The target is quinol monooxygenase YgiN from Alphaproteobacteria.

Target sequence: MITEIATVEIKPGTEQEFEAAVEKASAISGVPGNYGVQLHRSIQNPTRYRVMSRWESVAHHHAFRDSPQAQEYFALVGPFLMGTPEVEHTETVLATF

Starting nanobody, numbered sequentially along the chain: EVQLVESGGGLVEAGGSLRLSCVASGLDIGKHPMAWFRQVPGQEREFVSHISAKDGSTYYADSVKGRFTISRDNAKNAMYLQMNELKPDDTAVYYCAAFVFYDLDDGSEGFEIFWGQGTQVTVSS

Co-folded model of the target and the binder:
Amino acid sequence: MITEIATVEIKPGTEQEFEAAVEKASAISGVPGNYGVQLHRSIQNPTRYRVMSRWESVAHHHAFRDSPQAQEYFALVGPFLMGTPEVEHTETVLATF
Amino acid sequence: EVQLVESGGGLVEAGGSLRLSCVASGLDIGKHPMAWFRQVPGQEREFVSHISAKDGSTYYADSVKGRFTISRDNAKNAMYLQMNELKPDDTAVYYCAAFVFYDLDDGSEGFEIFWGQGTQVTVSS
């Protein structure tokens, strides 16, 4: 179980539309090894978000990238992006909640 | 610089066939998942077909299954959409897309979507 953290900058003024697109895209079913997503908006810089996705493994996330589901996902959210998202894979080493 | 150029669109009567081409430059088409999308003015882009980078497996939207075939020729760096039994509802601008994932210098990963300019397909009744 790993957490993918994607840092995303969006076009100013499209925050509500982007959040709606992520919700719609996250409803796409049939994604092996995905256990859910949280969308976090930066309080200090409200056009910057973190998309936190739980995956069974990095390999499951990479397999998703090659899937038709990923293509629909990124076609929905892509119009709002500024620049390249930056993705890091992390493991939980401590959780108190 | 990555460029995707669609061609092969046009006017065709219902029941007819067209073959769309997408030629890439600045990108090895065989190393990335590729797709066809289509768009009617005033609507969102609609997924049409997908081809996997890993094993070349294909996937189709229900509305085109059995009528459309996606393929790829790595030697020509080109992707194709064979469209048979065309219907007026297939009228749209067709776009090819490449979904590119890459490593960044700090060990994180990035991604970018490249779209072509589109080619018009018009199916008359």
């Amino acid at each position: 179980m790993i957490t993918e953290i994607a840092t995303v900058e969006i076009k100013p003024g499209t925050e509500q539309e982007f959040e709606a697109a992520v919700e719609k895209a996250s409803a796409i079913s049939g994604v092996p090894g995905n256990y859910g997503v949280q969308l976090h908006r930066s309080i200090q810089n409200p056009t910057r978000y973190r998309v936190m996705s739980r995956w069974e493994s990095v390999a499951h996330h990479h397999a998703f990238r090659d899937s038709p589901q990923a293509q629909e996902y990124f076609a929905l959210v892509g119009p709002f992006l500024m620049g390249t998202p930056e993705v890091e894979h992390t493991e939980t080493v401590l959780a108190t909640f | 610089e990555v460029q995707l150029v669609e061609s092969g669109g046009g006017l065709v009567e219902a029941g007819g066939s067209l073959r769309l081409s997408c030629v890439a430059s600045g990108l090895d088409i065989g190393k990335h998942p590729m797709a066809w999308f289509r768009q009617v003015p005033g609507q969102e882009r609609e997924f049409v077909s997908h081809i996997s980078a890993k094993d070349g497996s294909t996937y189709y939207a229900d509305s085109v299954k059995g009528r459309f075939t996606i393929s790829r020729d790595n030697a020509k760096n080109a992707m194709y959409l064979q469209m048979n039994e065309l219907k007026p509802d297939d009228t749209a601008v067709y776009y090819c897309a490449a979904f590119v994932f890459y490593d960044l210098d700090d060990g994180s990963e990035g991604f970018e979507i490249f779209w072509g300019q589109g080619t018009q397909v018009t199916v008359s009744s």

All complexes here are computed models, and the binding outcomes drawn from them are predictions, not measurements.

The first mutant, H50S+F101H, is expected to be a weaker binder than the starting nanobody. In the binder's CDR2, His50 hydrogen-bonds to target Gln71 and the Asp66 backbone. The shorter serine gives up these bonds for one to the backbone of target Pro68. In CDR3, His101 lies against target Arg65 and Phe74 as phenylalanine did. Position 50 looks the likelier cause, though the substitutions are not separated. The starting sequence remains the working design.

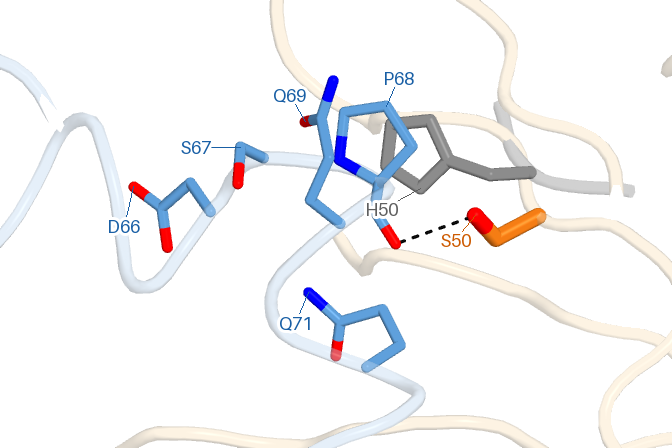
H50S beside target Asp66, Pro68 and Gln71, with the old side chain in gray, the new one in orange and target residues in blue. In every panel, a dashed line is a polar contact in that particular model; some don't hold up in repeat predictions, and the text doesn't count them.

G110D+F111G, in CDR3, is expected to be a far weaker binder. The binder's Phe111 normally rests on a nonpolar patch of target Phe74, Leu81 and Pro85, while Gly110 only grazes target Thr84 and Pro85. The mutant cannot be placed reliably on the target, so there are no new contacts to read. Losing the ring plausibly removes a hydrophobic anchor, but the aspartate may also contribute.

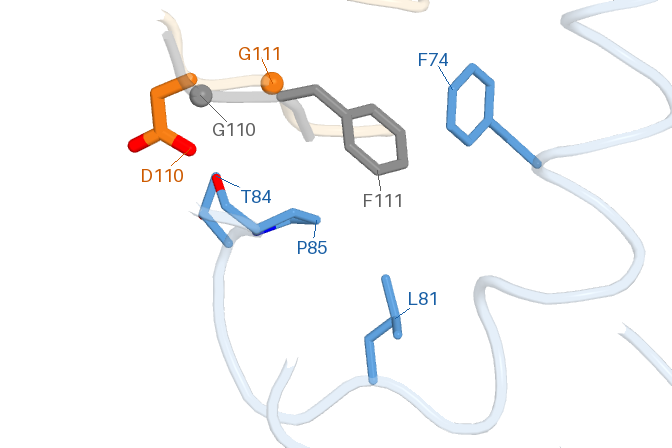
G110D+F111G with target Phe74, Leu81, Thr84 and Pro85.

With F101W+I113Q, the nanobody is expected to be a stronger binder. The larger Trp101 keeps contact with target Arg65 and reaches His61 and Val87 in place of Phe74. Binder Gln113 still leans on target Phe74, as isoleucine did, and its amide adds hydrogen bonds to Gln71 and the Ala75 backbone. Together these gains appear to outweigh losses elsewhere, including the bonds from binder Met34 and His50 to target Gln71. Both substitutions enter the working design.

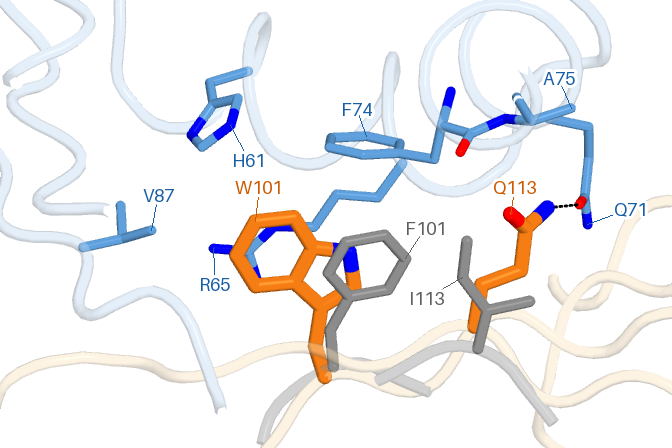
F101W+I113Q among target His61, Arg65, Gln71, Phe74, Ala75 and Val87.

S52H is expected to make a much weaker binder. The small hydroxyl of Ser52, in CDR2, hydrogen-bonds to target Asp66. Histidine instead presses against that residue and bonds to its backbone. A bulky ring probably serves the carboxylate less well than serine does, although the contacts alone hardly explain so large a drop. Serine stays.

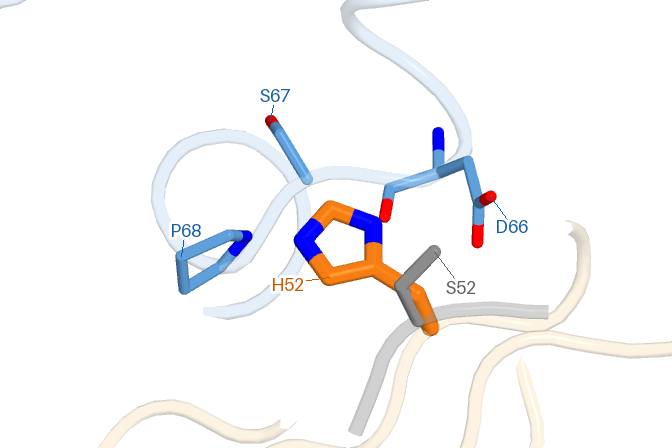
S52H next to target Asp66, Ser67 and Pro68.

The mutant W101D+E109D is expected to be a weaker binder than the working design. Binder Asp101 gains a salt bridge to target Arg65 but lacks tryptophan's reach to His61 and Val87. Binder Asp109 preserves glutamate's salt bridge to Arg65 and its backbone pairing with Val87, yet loses the hydrogen bond to target His62. Extra charge pairing apparently does not repay what the shorter side chains surrender.

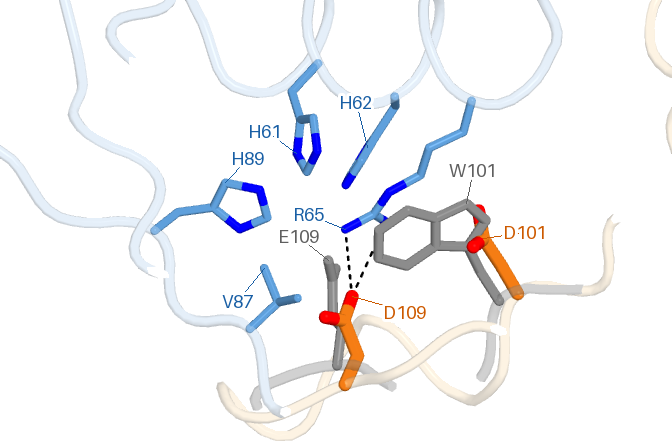
W101D+E109D with target His61, His62, Arg65 and Val87.

For G110Q, the expectation is a weaker binder. Where glycine scarcely meets the target, glutamine lies against target Thr84 and Glu86 and hydrogen-bonds to the latter. Meanwhile, binder Tyr102 loses its bond to Thr84. Glycine may permit a CDR3 shape that a side chain disturbs, so a residue with little direct contact can still matter.

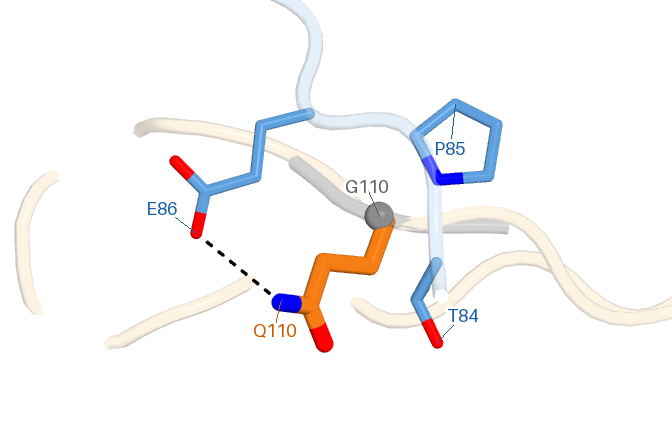
G110Q beside target Thr84, Pro85 and Glu86.

Y59W+G110Y is expected to be a far weaker binder. In CDR2, Trp59 covers target Pro68 just as tyrosine did. Binder Tyr110 meets target Thr84, but contacts shift around it: Tyr102 loses its bond to Thr84, and binder Leu104 leaves target Glu86. A new salt bridge from binder Asp103 to target Arg65 does not compensate. The pattern again suggests a need for Gly110, though Trp59 may share the blame.

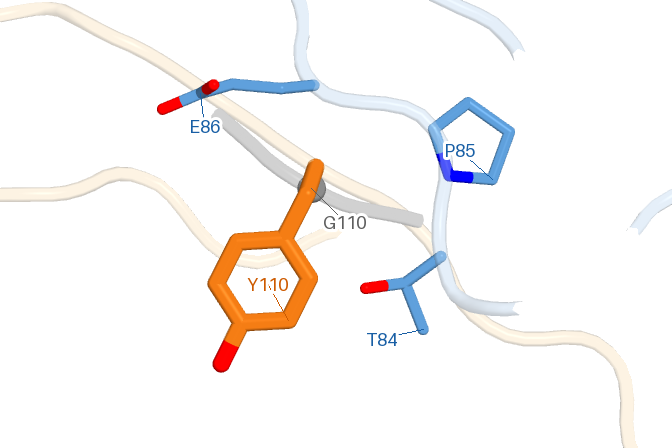
G110Y near target Thr84, Pro85 and Glu86.

M34H, in CDR1, is expected to yield a weaker binder. Methionine only brushes target Gln71, and histidine makes no consistent contact with the target. The interface offers little explanation. This position usually points into the nanobody core, where a polar ring might fit poorly. The working design keeps Met34.

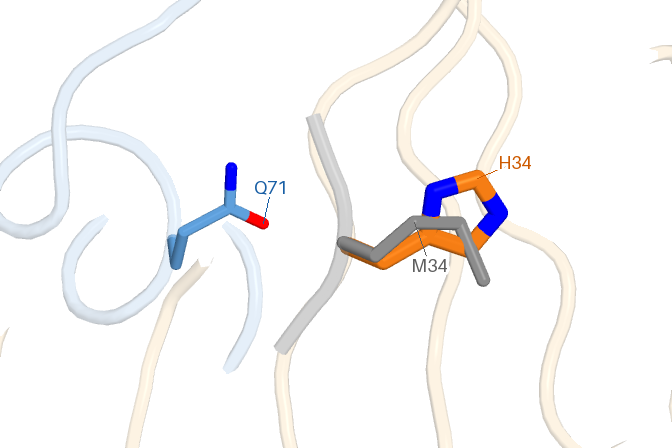
M34H with target Gln71.

F99L, in CDR3, is expected to yield a stronger binder. Phenylalanine here touches target Arg65 and Phe74, whereas leucine sits against Ala70 and Phe74. Binder Phe111 also regains target Leu81, although His50 slips away from target Gln71 and Trp101 from target Val87. The smaller, branched side chain may fit this helical surface more comfortably while remaining hydrophobic. Leu99 joins Trp101 and Gln113 in the working design.

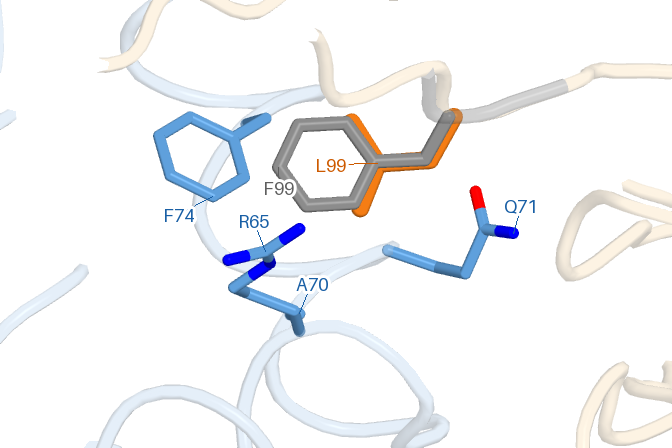
F99L among target Arg65, Ala70, Gln71 and Phe74.

With P33N, a weaker binder is expected. Like proline, this CDR1 asparagine touches target Asp66 and bonds through its backbone to target Gln71. It also adds a hydrogen bond to Asp66, but the bonds that Asp66 received from binder Ser52 and the backbone of Ala53 and Lys54 disappear. The new partner seems to displace a better arrangement, and proline is retained.

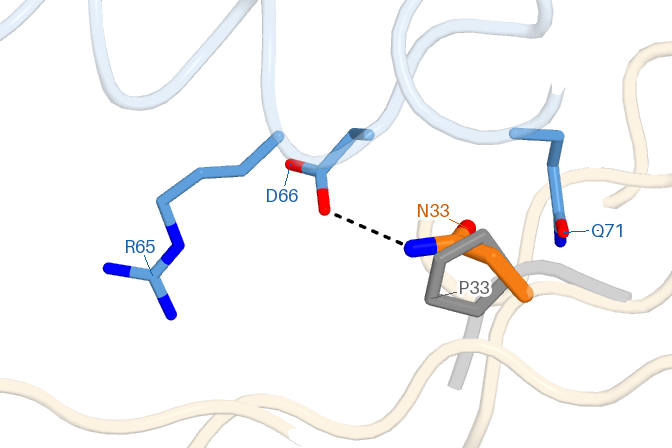
P33N beside target Arg65, Asp66 and Gln71.

S108T is expected to bind about as well as the working design. Binder Ser108 skims target Glu86 and Val87, and threonine only extends that glancing contact to Glu88. Its extra methyl group seems to find little to do, and the substitution is not adopted.

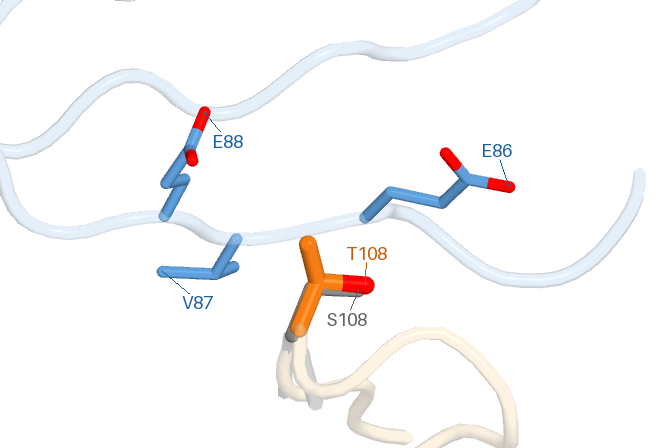
S108T alongside target Glu86, Val87 and Glu88.

L99F+W101F restores two starting residues and is expected to be a weaker binder. Binder position 99 loses target Ala70, and position 101 loses target His61, while both stay on Phe74. Binder Gln113, though unchanged, also loses its hydrogen bonds to target Gln71 and Ala75. This suggests that the CDR3 residues work together, with Leu99 and Trp101 helping to position the glutamine.

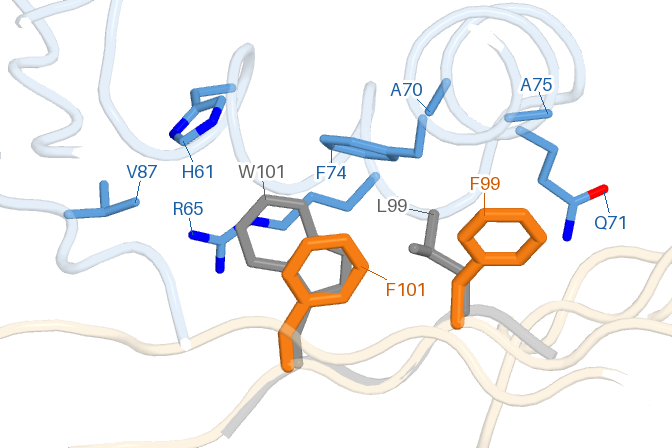
L99F+W101F with target His61, Arg65, Ala70, Gln71, Phe74 and Ala75.

The mutant L104P+D106P is expected to bind more weakly. Binder Leu104 rests against target Glu86, while binder Asp106 places a negative charge near that same acid. Neither proline keeps a stable contact with the target. Relieving the repulsion should help, so the cost probably comes from the lost leucine contact or from the constraints proline puts on the loop.

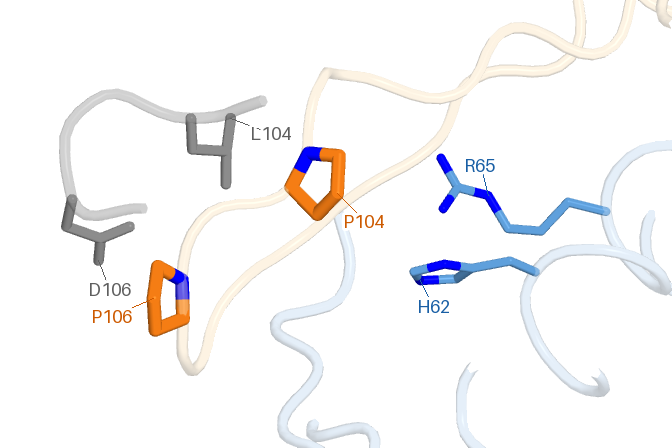
L104P+D106P with target His62 and Arg65, the old binder overlaid on the new pose.

P33N+Y102F is expected to be a comparable binder to the working design. Binder Asn33 again bonds to target Asp66 at the expense of CDR2. Binder Phe102 stays against target Thr84 without tyrosine's hydrogen bond, and Phe111 gains target Val87. Since P33N alone is unfavorable, Y102F appears to offset it, which implies that the hydroxyl is dispensable. Neither substitution is carried forward.

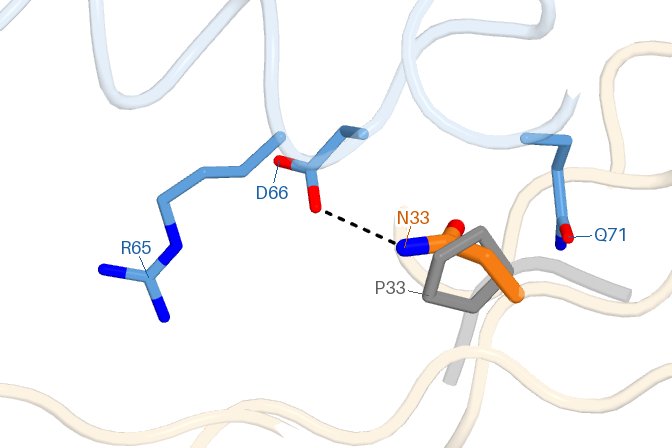
P33N near target Arg65, Asp66 and Gln71.

For Q113M, essentially no change in binding is expected. The binder's glutamine hydrogen-bonds to target Gln71 and Ala75 and touches Phe74, while methionine simply lies across the same residues. Close packing by a long, flexible side chain can apparently stand in for the polar bonds. The working design keeps Gln113.

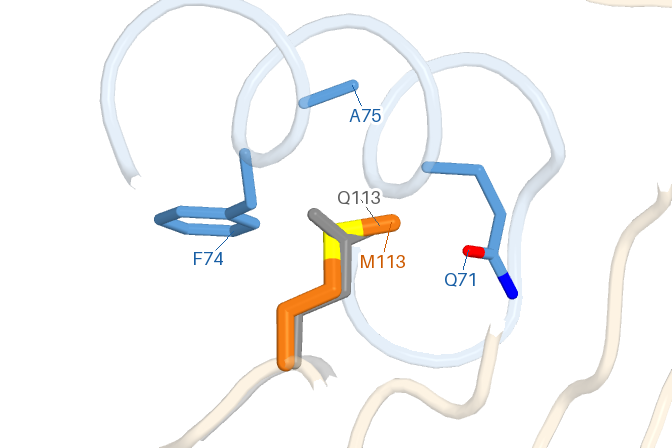
Q113M against target Gln71, Phe74 and Ala75.

Y59K is expected to leave binding about the same. Binder Lys59 contacts target Pro68 as tyrosine does, presumably through the nonpolar stretch of its side chain. An aromatic ring seems unnecessary here, but with no gain, tyrosine remains.

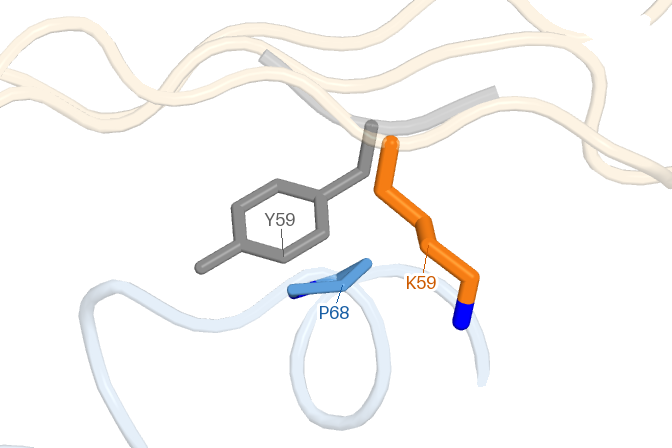
Y59K next to target Pro68.

Y102W+D106N is expected to be a stronger binder. Binder Trp102 rests on target Thr84 without tyrosine's hydrogen bond. At binder position 106, a neutral amide replaces the acid and hydrogen-bonds to target Glu86, turning a likely repulsion into an attraction. Binder Trp101 and Phe111 both pick up target Val87 as well. The charge change is an appealing explanation, but neither substitution is tested alone. Both are kept.

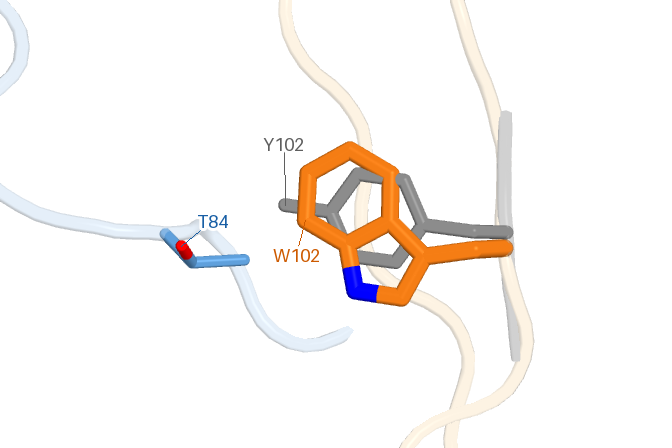
Y102W beside target Thr84.

The best design overall carries F99L+F101W+Y102W+D106N+I113Q, all in CDR3. It is expected to be a far stronger binder than the starting nanobody, and its interface is modelled with confidence.

Final sequence: EVQLVESGGGLVEAGGSLRLSCVASGLDIGKHPMAWFRQVPGQEREFVSHISAKDGSTYYADSVKGRFTISRDNAKNAMYLQMNELKPDDTAVYYCAALVWWDLDNGSEGFEQFWGQGTQVTVSS

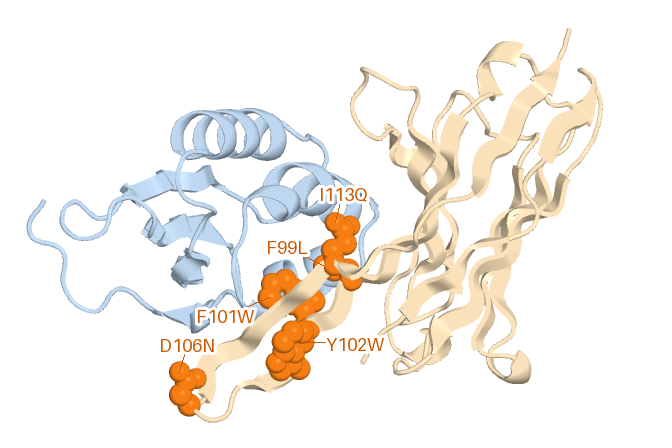
The whole final complex, with the target in pale blue, the binder in pale orange and side chains that differ from the start as orange spheres.

Against this target, the predictions favor a CDR3 that covers target Phe74 and its surroundings with well-fitted hydrophobic side chains: leucine at binder position 99, a broad tryptophan at 101 reaching target His61 and Val87, and phenylalanine at 111 over target Leu81 and Pro85. Binder position 113 accepts a long side chain, glutamine or methionine. Nearby, the models favor binder Glu109 paired with target Arg65, an aromatic residue at 102 on target Thr84, and Leu104 with a neutral Asn106 facing target Glu86.

Outside CDR3, they favor keeping target Asp66 held by binder Ser52 and the adjoining backbone, with Pro33 and His50 alongside and Met34 left in place. The binder's framework adds Phe37, Phe47 and Trp115 along the target helix and a Glu44 salt bridge to target Lys24, though these are never varied. Binder positions 59 and 108 show some tolerance. The predictions argue against bulk at binder position 52, a competitor for target Asp66 at 33, and replacing Gly110. On the evidence of paired substitutions, they also disfavor stripping the ring from Phe111, shrinking Trp101, and placing prolines at 104 and 106.